# Fitting a nanobody to a HeH/LEM domain protein

The surface this nanobody covers centres on a beta strand whose backbone is open to hydrogen bonding, with greasy side chains along it and acidic ones nearby. It belongs to a HeH/LEM domain-containing protein from Moraxellaceae, and the sequence shown may be just one domain.

Target sequence: MEEIEYPKALYLGDTITHEMVIVQNEDEEAQAREHDAVDFGDLPEGEAIEPVANDELPEAYASAMARIAELETEVRGYQLKDMQADELKAILTERKIEFGSRDSKDTLLNLVIESE

Starting nanobody: QVQLVESGGGLVQAGDSLRLACAASGITFSRYDMGWFRQAPGKEREYIARIDSGGGGAYYADSVKGRYTISRDNAKNTAYLQMNSLKPEDTANYYCAAMRVYELFGLLVMSPYWGQGTQVTVSS

Predicted starting complex, target first:
């Protein structure tokens, strides 16, 4: 039986442009592979990119950064929705934001989101 | 243009030490995590170590823990990997990476700029 060594990297993308996913254990590895992360040697071959003008390079980076920001916002939203009301109140207290003792979880969640 | 240049590789004997350096240009170095990876012929590229942008946290793969030390000097835009008690199985091409780090689906994700690599060969 092969010994599994962690942490290790899996990869999303192609041989030219990719992200690394650092997984700490078998559960994280399974999750990453469910999202199509692969071993480095299994990356599909990327297409070589012709040199581009400097003004075209910022546009490509802006598109990639916009996509990353969308994904981070989506993930943050799921994380906040999974929080208990007590957890949300703790965040608001730390940020010195007022809330009602009988505020619903949805109200507390909106206050946290607005403060971010 | 981002450039990462590794140096310090070479041929050494088992039990020897070696220090790799990675000089970065074209980035605001103090805002990037730095990492080291290695790849032996016919093997997958292996994550070895990462140091956060502030230098306060260092993380290691189990295969090198206790033998390797990652460090950085933000004034010199350089990351280092001190490798002690080298073994023949440490033979590989060693790559540094400058990485932006974020979280996706509860997983740690990194967007790398790669260096060209420096060869380390450990003879028995």
């Amino acid at each position: 039986m092969e010994e599994i060594e962690y942490p290790k990297a899996l990869y999303l993308g192609d041989t030219i442009t990719h992200e690394m996913v650092i997984v700490q254990n078998e559960d994280e590895e399974a999750q990453a592979r469910e999202h199509d992360a692969v071993d480095f040697g299994d990356l599909p071959e990327g297409e070589a990119i012709e040199p581009v003008a400097n003004d075209e390079l910022p546009e490509a980076y802006a598109s990639a950064m916009a996509r990353i920001a969308e994904l981070e916002t989506e993930v943050r939203g799921y994380q906040l929705k999974d929080m208990q009301a007590d957890e949300l109140k703790a965040i608001l207290t730390e940020r010195k934001i007022e809330f009602g003792s009988r505020d619903s979880k949805d109200t507390l969640l909106n206050l946290v989101i607005e403060s971010e | 243009q981002v450039q990462l240049v590794e140096s310090g590789g070479g041929l050494v004997q088992a039990g020897d030490s070696l220090r790799l350096a990675c000089a970065a240009s074209g980035i605001t170095f103090s805002r990037y995590d730095m990492g080291w990876f290695r790849q032996a012929p016919g093997k997958e590229r292996e994550y070895i170590a990462r140091i956060d942008s502030g230098g306060g946290g260092a993380y290691y793969a189990d295969s090198v823990k206790g033998r390797y030390t990652i460090s950085r000097d933000n004034a010199k835009n350089t990351a280092y990997l001190q490798m002690n008690s080298l073994k023949p199985e440490d033979t590989a091409n060693y790559y540094c990476a400058a990485m932006r780090v974020y979280e996706l689906f509860g997983l740690l994700v990194m967007s790398p700029y790669w260096g060209q690599g420096t060869q380390v060969t450990v003879s028995s």

Every structure and binding outcome here is computed, not measured. Residues are numbered sequentially along each chain, without an antibody numbering scheme.

In the starting model, the binder's CDR3 loop lies along that strand. Its Leu108 and Met110 form backbone hydrogen bonds with target Ile22 and Met20, respectively, while binder Phe37, Met99, Pro112 and Trp114 gather around that same Met20. Each candidate applies script-chosen swaps to the baseline, the best binder so far.

## Leu104Arg

How does Leu104Arg affect binding strength?

Prediction: It is essentially unaffected, so the baseline stays.

In CDR3, leucine only grazes target Val75, whereas arginine forms a salt bridge with target Glu19. Binder Ser111 loses its backbone hydrogen bond to that glutamate, which may cancel the gain.

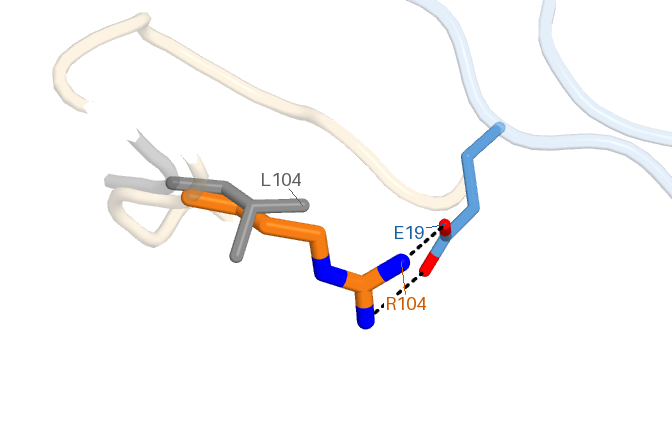
Leu104Arg beside target Glu19, with the old side chain gray, the new one orange and the target blue. Only one of the repeated predictions is pictured each time, with dashes for its possible hydrogen bonds; the discussion ignores those that don't recur across predictions.

## Tyr102Arg + Glu103Phe + Leu108Phe

Do these CDR3 swaps make the binder less sticky?

Prediction: Yes, less sticky.

The baseline's Tyr102 hydrogen bonds to target Glu19, its Glu103 skims the surface, and its Leu108 rests on target Ile22. The candidate cannot be placed reliably, leaving the cause open.

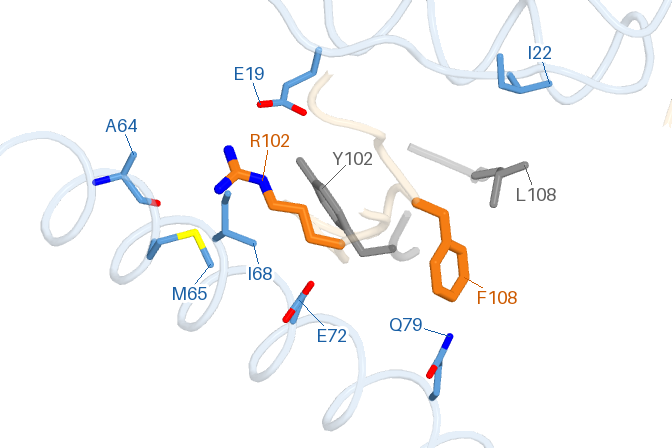
Leu108Phe and Tyr102Arg overlaid on the baseline pose, with target residues including Glu19, Ile22 and Glu72.

## Tyr102Asn

What's the verdict on Tyr102Asn?

Prediction: Neutral, with binding about the same. The swap is not kept.

The shorter asparagine gives up tyrosine's hydrogen bond to target Glu19 and its contact with Glu72, suggesting that neither contributes much.

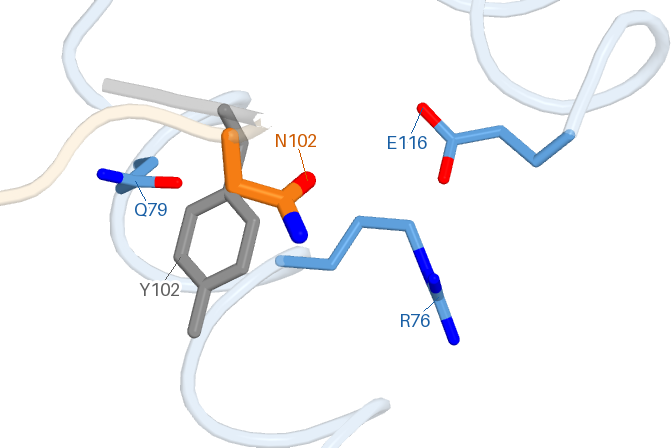
Tyr102Asn with target Arg76, Gln79 and Glu116.

## Leu108Tyr + Pro112Val

Does this pair hold the target more tightly?

Prediction: Seemingly not; the grip loosens.

Both swaps alter residues lying against the strand: Leu108 on target Ile22, and Pro112 on target His18 and Met20. Either could disturb the fit, but no dependable pose emerges to show how.

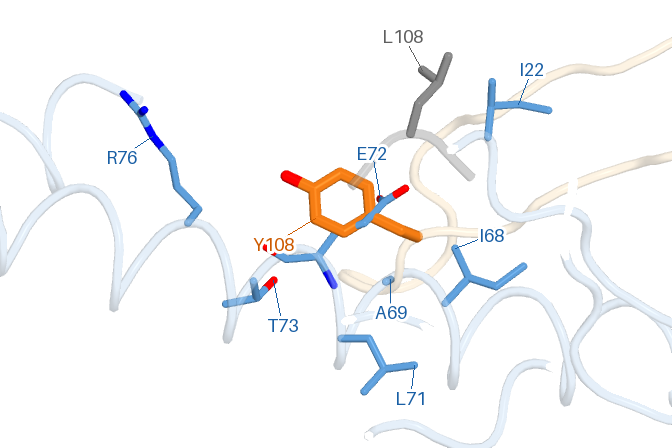
Leu108Tyr overlaid on the baseline pose, with target residues including Ile22, Ile68 and Glu72.

## Leu104Gln + Met110Asp

What do these swaps do to binding strength?

Prediction: It decreases.

Binder Leu104 is peripheral here, but Met110 nestles against target Met20 and Ile22. Putting a charged aspartate on that greasy patch is plausibly costly, though the swaps come together and the new pose is uncertain.

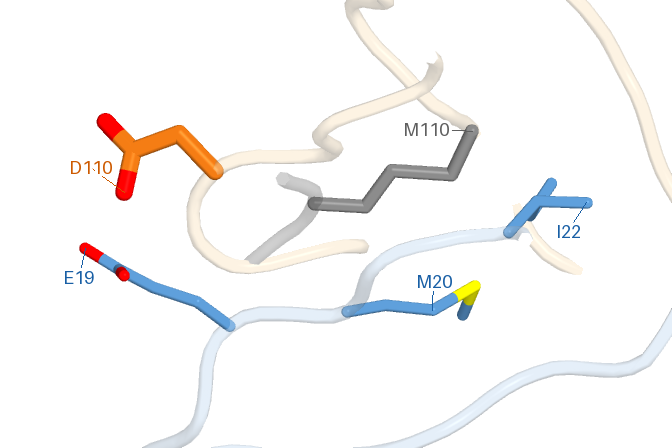
Met110Asp with target Glu19, Met20 and Ile22.

## Val109Met

Is the binder less sticky with Val109Met?

Prediction: No, it becomes stickier, and this is the new baseline.

This CDR3 valine leans on target Glu19, while the longer methionine reaches target Val21. A hydrophobic partner probably suits it better, even though binder Ser111 loses its backbone hydrogen bond to Glu19.

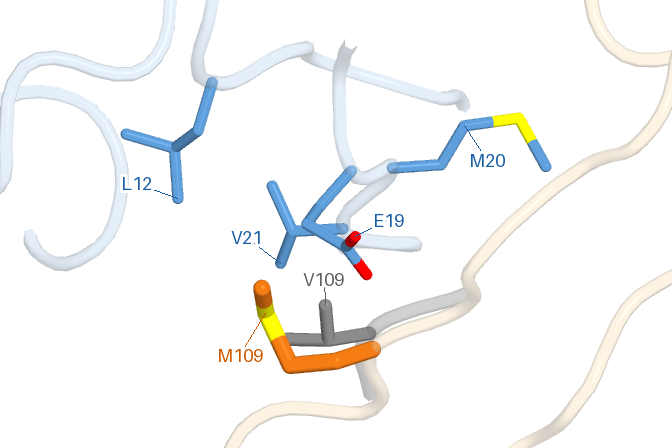
Val109Met with target Leu12, Glu19, Met20 and Val21.

## Leu107Ile + Leu108Ile + Ser111Asn

How does this trio fare?

Prediction: Unfavourably, with weaker binding.

In the baseline, Leu107 touches target Val21, Glu28, Gln31 and Ala32, Leu108 pairs with target Ile22, and Ser111 hydrogen bonds to target Glu19. Isoleucine branches closer to the backbone and might strain the loop, but without a trustworthy pose that remains a guess.

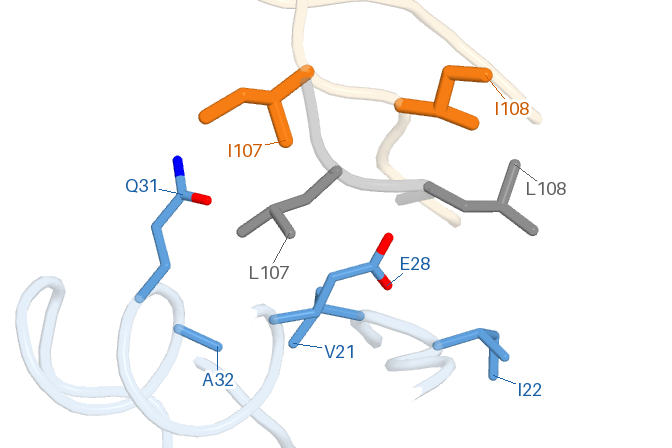
Leu107Ile and Leu108Ile overlaid on the baseline pose, with target Val21, Ile22, Glu28, Gln31 and Ala32.

## Leu107Val + Met110Phe

Does this candidate take a firmer hold?

Prediction: Seemingly yes, and both swaps join the baseline.

Phe110 keeps methionine's backbone bond and sets a ring against target Met20 and Ile22, while the smaller Val107 only brushes target Val21. The pose shifts: binder Asp62 gains a backbone bond to target Tyr6, and binder Trp114 meets target Phe40. In exchange, binder Phe105 leaves target Gln31 and His35, and binder Leu108 loses its bond to Ile22. The new seating may explain the gain, but neither swap can claim it alone.

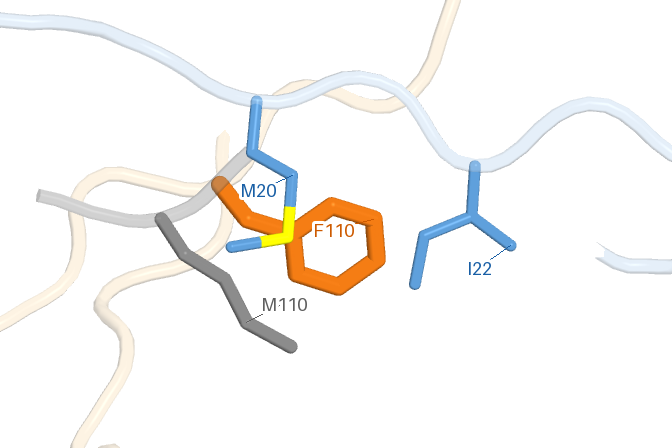
Met110Phe with target Met20 and Ile22.

## Leu108Gly + Phe110Leu

What is the impact of this pair on binding strength?

Prediction: It falls sharply.

The pose shifts, yet Leu110 keeps the same partners, target Met20 and Ile22, and binder position 108 stays in faint contact. The contacts do not explain the drop. Glycine's flexibility or the missing ring might.

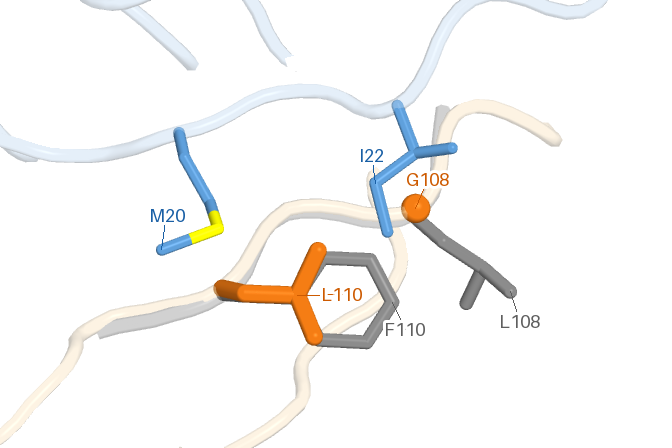
Phe110Leu and Leu108Gly with target Met20 and Ile22.

## Arg50Phe + Pro112Asn

Does the binder lose stickiness with these swaps?

Prediction: Yes, a great deal.

Arg50, in CDR2, hardly reaches target Ile22, whereas Pro112 sits against target His18 and Met20. Losing proline's rigid, nonpolar ring is one possible cause, but the candidate has no reliable pose and Arg50Phe may contribute.

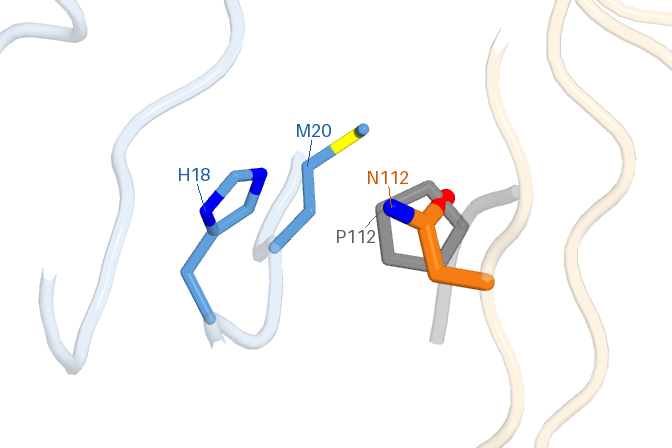
Pro112Asn overlaid on the baseline pose, with target His18 and Met20.

## Phe105Gln

What's the verdict on Phe105Gln?

Prediction: Strongly unfavourable, with much weaker binding.

This CDR3 phenylalanine has no lasting target contact in the baseline, and the candidate cannot be placed with confidence. Direct contacts offer no explanation.

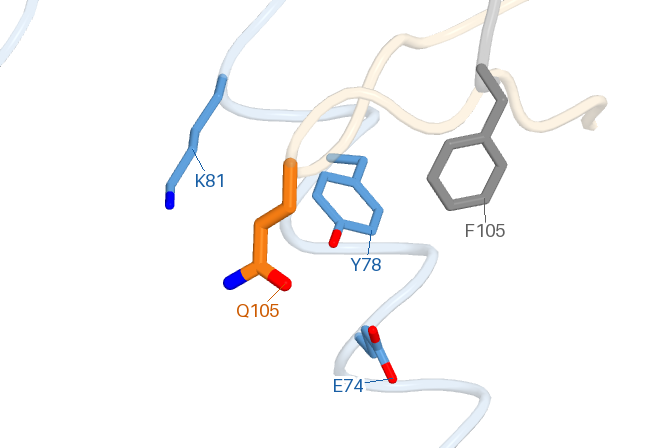
Phe105Gln overlaid on the baseline pose, with target Glu74, Tyr78 and Lys81.

## Leu104Arg + Met109Phe

Does this pair tighten the grip?

Prediction: Seemingly yes, and it becomes the baseline.

Leu104 has no steady partner, but arginine forms salt bridges with target Glu19 and Asp55 and touches Glu59. Where Met109 makes only light contact in the outgoing baseline, phenylalanine settles among target Leu12, Val21, Pro58, Tyr61 and Ala62, between the strands and a helix.

Binder Phe105 and Val107 also meet that helix, while binder Tyr102 loses its hold on Glu19. Since Leu104Arg alone is neutral in the starting design, its value may depend on the surrounding loop.

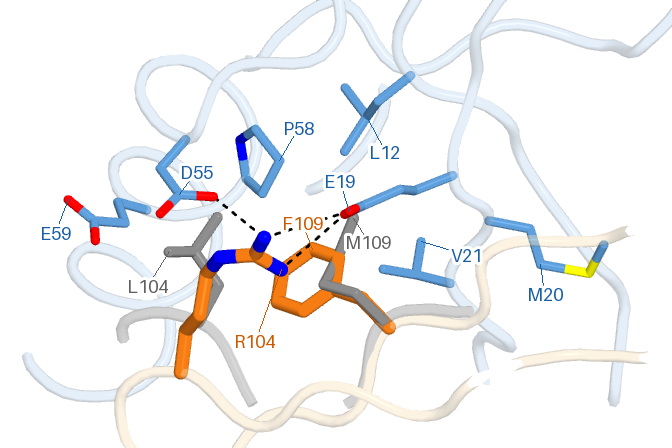
Met109Phe and Leu104Arg with target residues including Leu12, Glu19, Val21, Asp55 and Pro58.

## Arg50Lys + Arg104Lys

How does binding strength respond to two lysines?

Prediction: It decreases.

Lys50 makes closer contact with target Ile22, and Lys104 keeps the salt bridge to target Asp55 but loses the one to Glu19. Charge is unchanged, so arginine's broad, forked tip may be better at spanning several acids, although neither swap is tested alone.

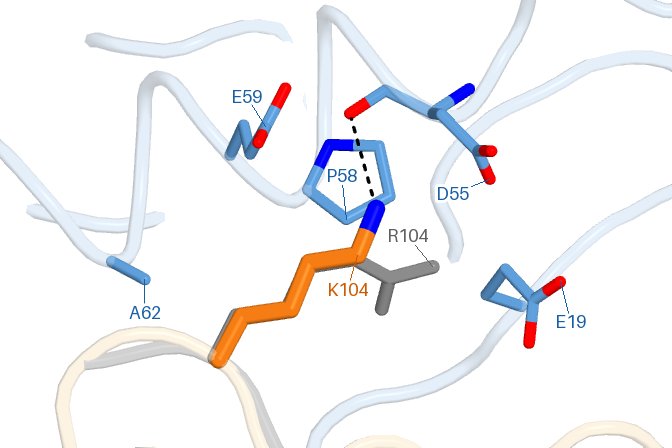
Arg104Lys with target Glu19, Asp55, Pro58, Glu59 and Ala62.

## Tyr102Trp + Ser111Arg

Is this candidate less sticky?

Prediction: No, about equally sticky, and the baseline stands.

Tryptophan, like tyrosine, merely grazes target Glu19. Arg111 replaces serine's hydrogen bond to that residue with a salt bridge, perhaps adding little because binder Arg104 already pairs with it.

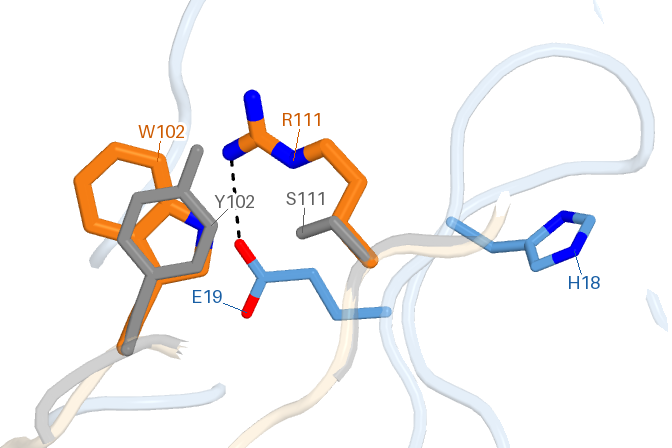
Ser111Arg and Tyr102Trp with target His18 and Glu19.

## Arg104Lys + Phe110Val + Pro112Thr

How do these three swaps come out?

Prediction: Very unfavourably, with far weaker binding.

Together they alter the binder's link to target Glu19 and Asp55, its ring on Met20 and Ile22, and its proline against His18 and Met20. The losses may add up, but the pose is too uncertain to say which contacts survive.

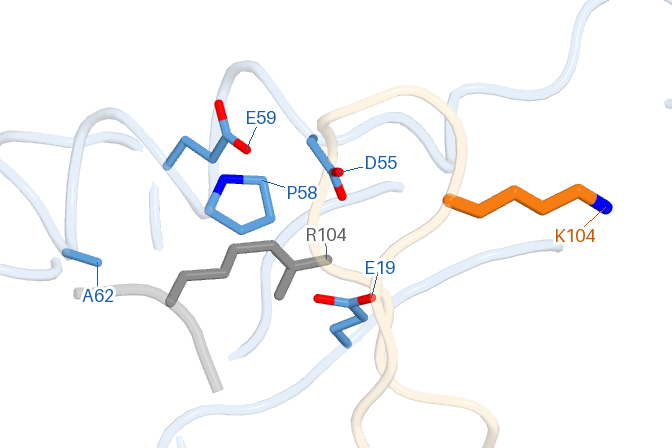
Arg104Lys overlaid on the baseline pose, with target Glu19, Asp55, Pro58, Glu59 and Ala62.

## Gly57Asp + Tyr102His + Phe105Gln

Does this trio hold on more tightly?

Prediction: Seemingly yes, and all three swaps carry forward.

Gln105 keeps phenylalanine's contacts with target Ala62 and Ser63 and adds hydrogen bonds to Glu59 and Ser63. Binder position 57, in CDR2, still has no steady partner, and position 102 still only skims target Glu19.

The contacts point to glutamine, though its effect is not isolated. Phe105Gln fares badly on an earlier baseline, and the difference may be that the loop now lies against polar partners on the helix.

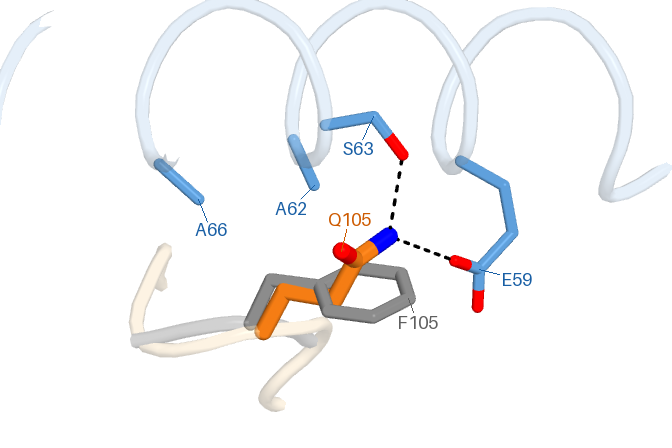
Phe105Gln with target Glu59, Ala62, Ser63 and Ala66.

## Arg104Gln + Ser111Asp

What happens to binding strength with this pair?

Prediction: It drops steeply.

The baseline's Arg104 now bridges target Glu19, Asp55 and Glu59, and neutral glutamine holds none of them. Asp111 also puts a negative charge beside Glu19, where serine offers a hydrogen bond. Lost attraction and added repulsion probably combine.

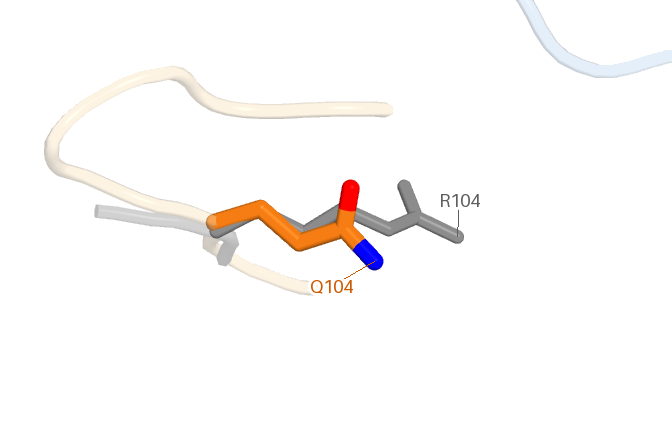
Arg104Gln, with no target residue near enough to be drawn.

## Arg104Leu + Gln105Phe

Does restoring these two starting residues reduce stickiness?

Prediction: Yes, the binder is less sticky.

Leu104 touches target Glu59, and Phe105 covers target Ala62, Ser63 and Ala66, but the salt bridges and hydrogen bonds at both positions vanish. Greasy contact seems a poor substitute on this polar stretch.

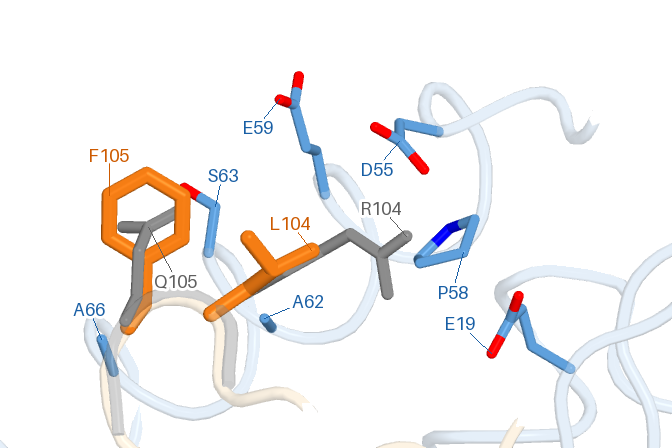
Arg104Leu and Gln105Phe with target residues including Glu19, Asp55, Glu59 and Ser63.

## Pro112Ser

What's the verdict on Pro112Ser?

Prediction: Unfavourable, with weaker binding.

Serine loses proline's contact with target His18 and scarcely reaches Met20. Hydrogen bonds from binder Glu44, Ser111 and Trp114 to target Phe40, Glu19 and His18, respectively, also disappear. Proline may therefore position other residues as well as supply contact.

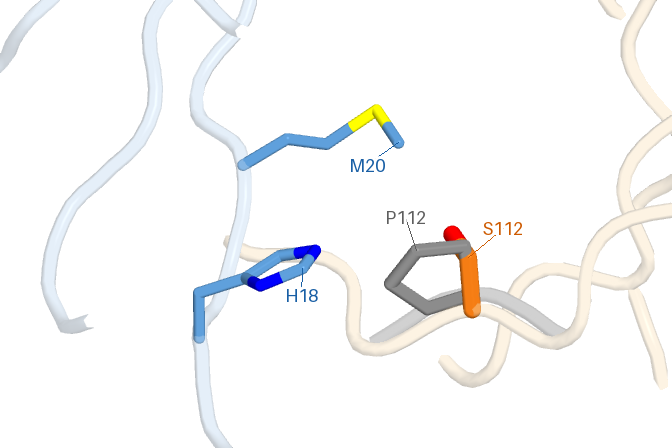
Pro112Ser with target His18 and Met20.

## Gly57Asp + Tyr102His + Leu104Arg + Phe105Gln + Leu107Val + Val109Phe + Met110Phe

The best design overall carries these seven swaps. It is predicted to bind far better than the start, with moderate confidence in the modelled interface.

Final nanobody: QVQLVESGGGLVQAGDSLRLACAASGITFSRYDMGWFRQAPGKEREYIARIDSGGGDAYYADSVKGRYTISRDNAKNTAYLQMNSLKPEDTANYYCAAMRVHERQGVLFFSPYWGQGTQVTVSS

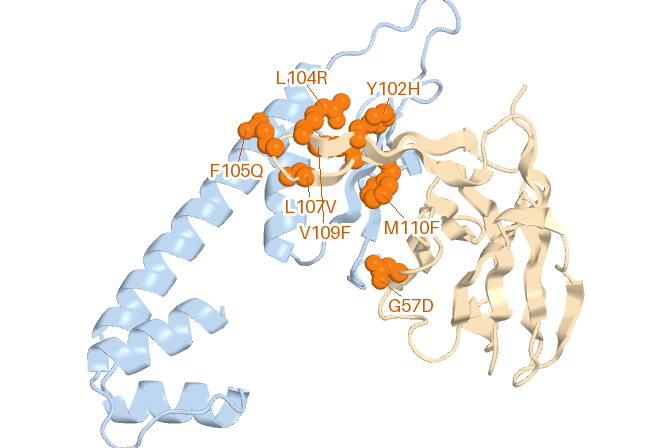
The whole final complex, with the target pale blue, the binder pale orange and the changed side chains as orange spheres.

## What this target wants from a binder

The predictions favour a CDR3 that engages both the exposed strand and the neighbouring helix. That calls for large hydrophobic side chains at binder positions 109 and 110: one phenylalanine among target Leu12, Val21 and Tyr61, and another on target Met20 and Ile22, with its backbone bond intact. Binder Pro112, Phe37, Met99 and Trp114 complete the cluster around Met20.

Around that core, the models favour polar partners: arginine at binder position 104 for target Glu19, Asp55 and Glu59, glutamine at 105 once the loop reaches the helix, and serine or arginine at 111. Binder position 102 appears fairly tolerant.

They argue against aspartate at binder position 110 or 111, leucine or valine at 110, and replacing Pro112 or an engaged Arg104. Every candidate that alters binder Leu108 also does worse. Most of these preferences come from combined swaps, so each is best rechecked whenever the loop's surroundings change.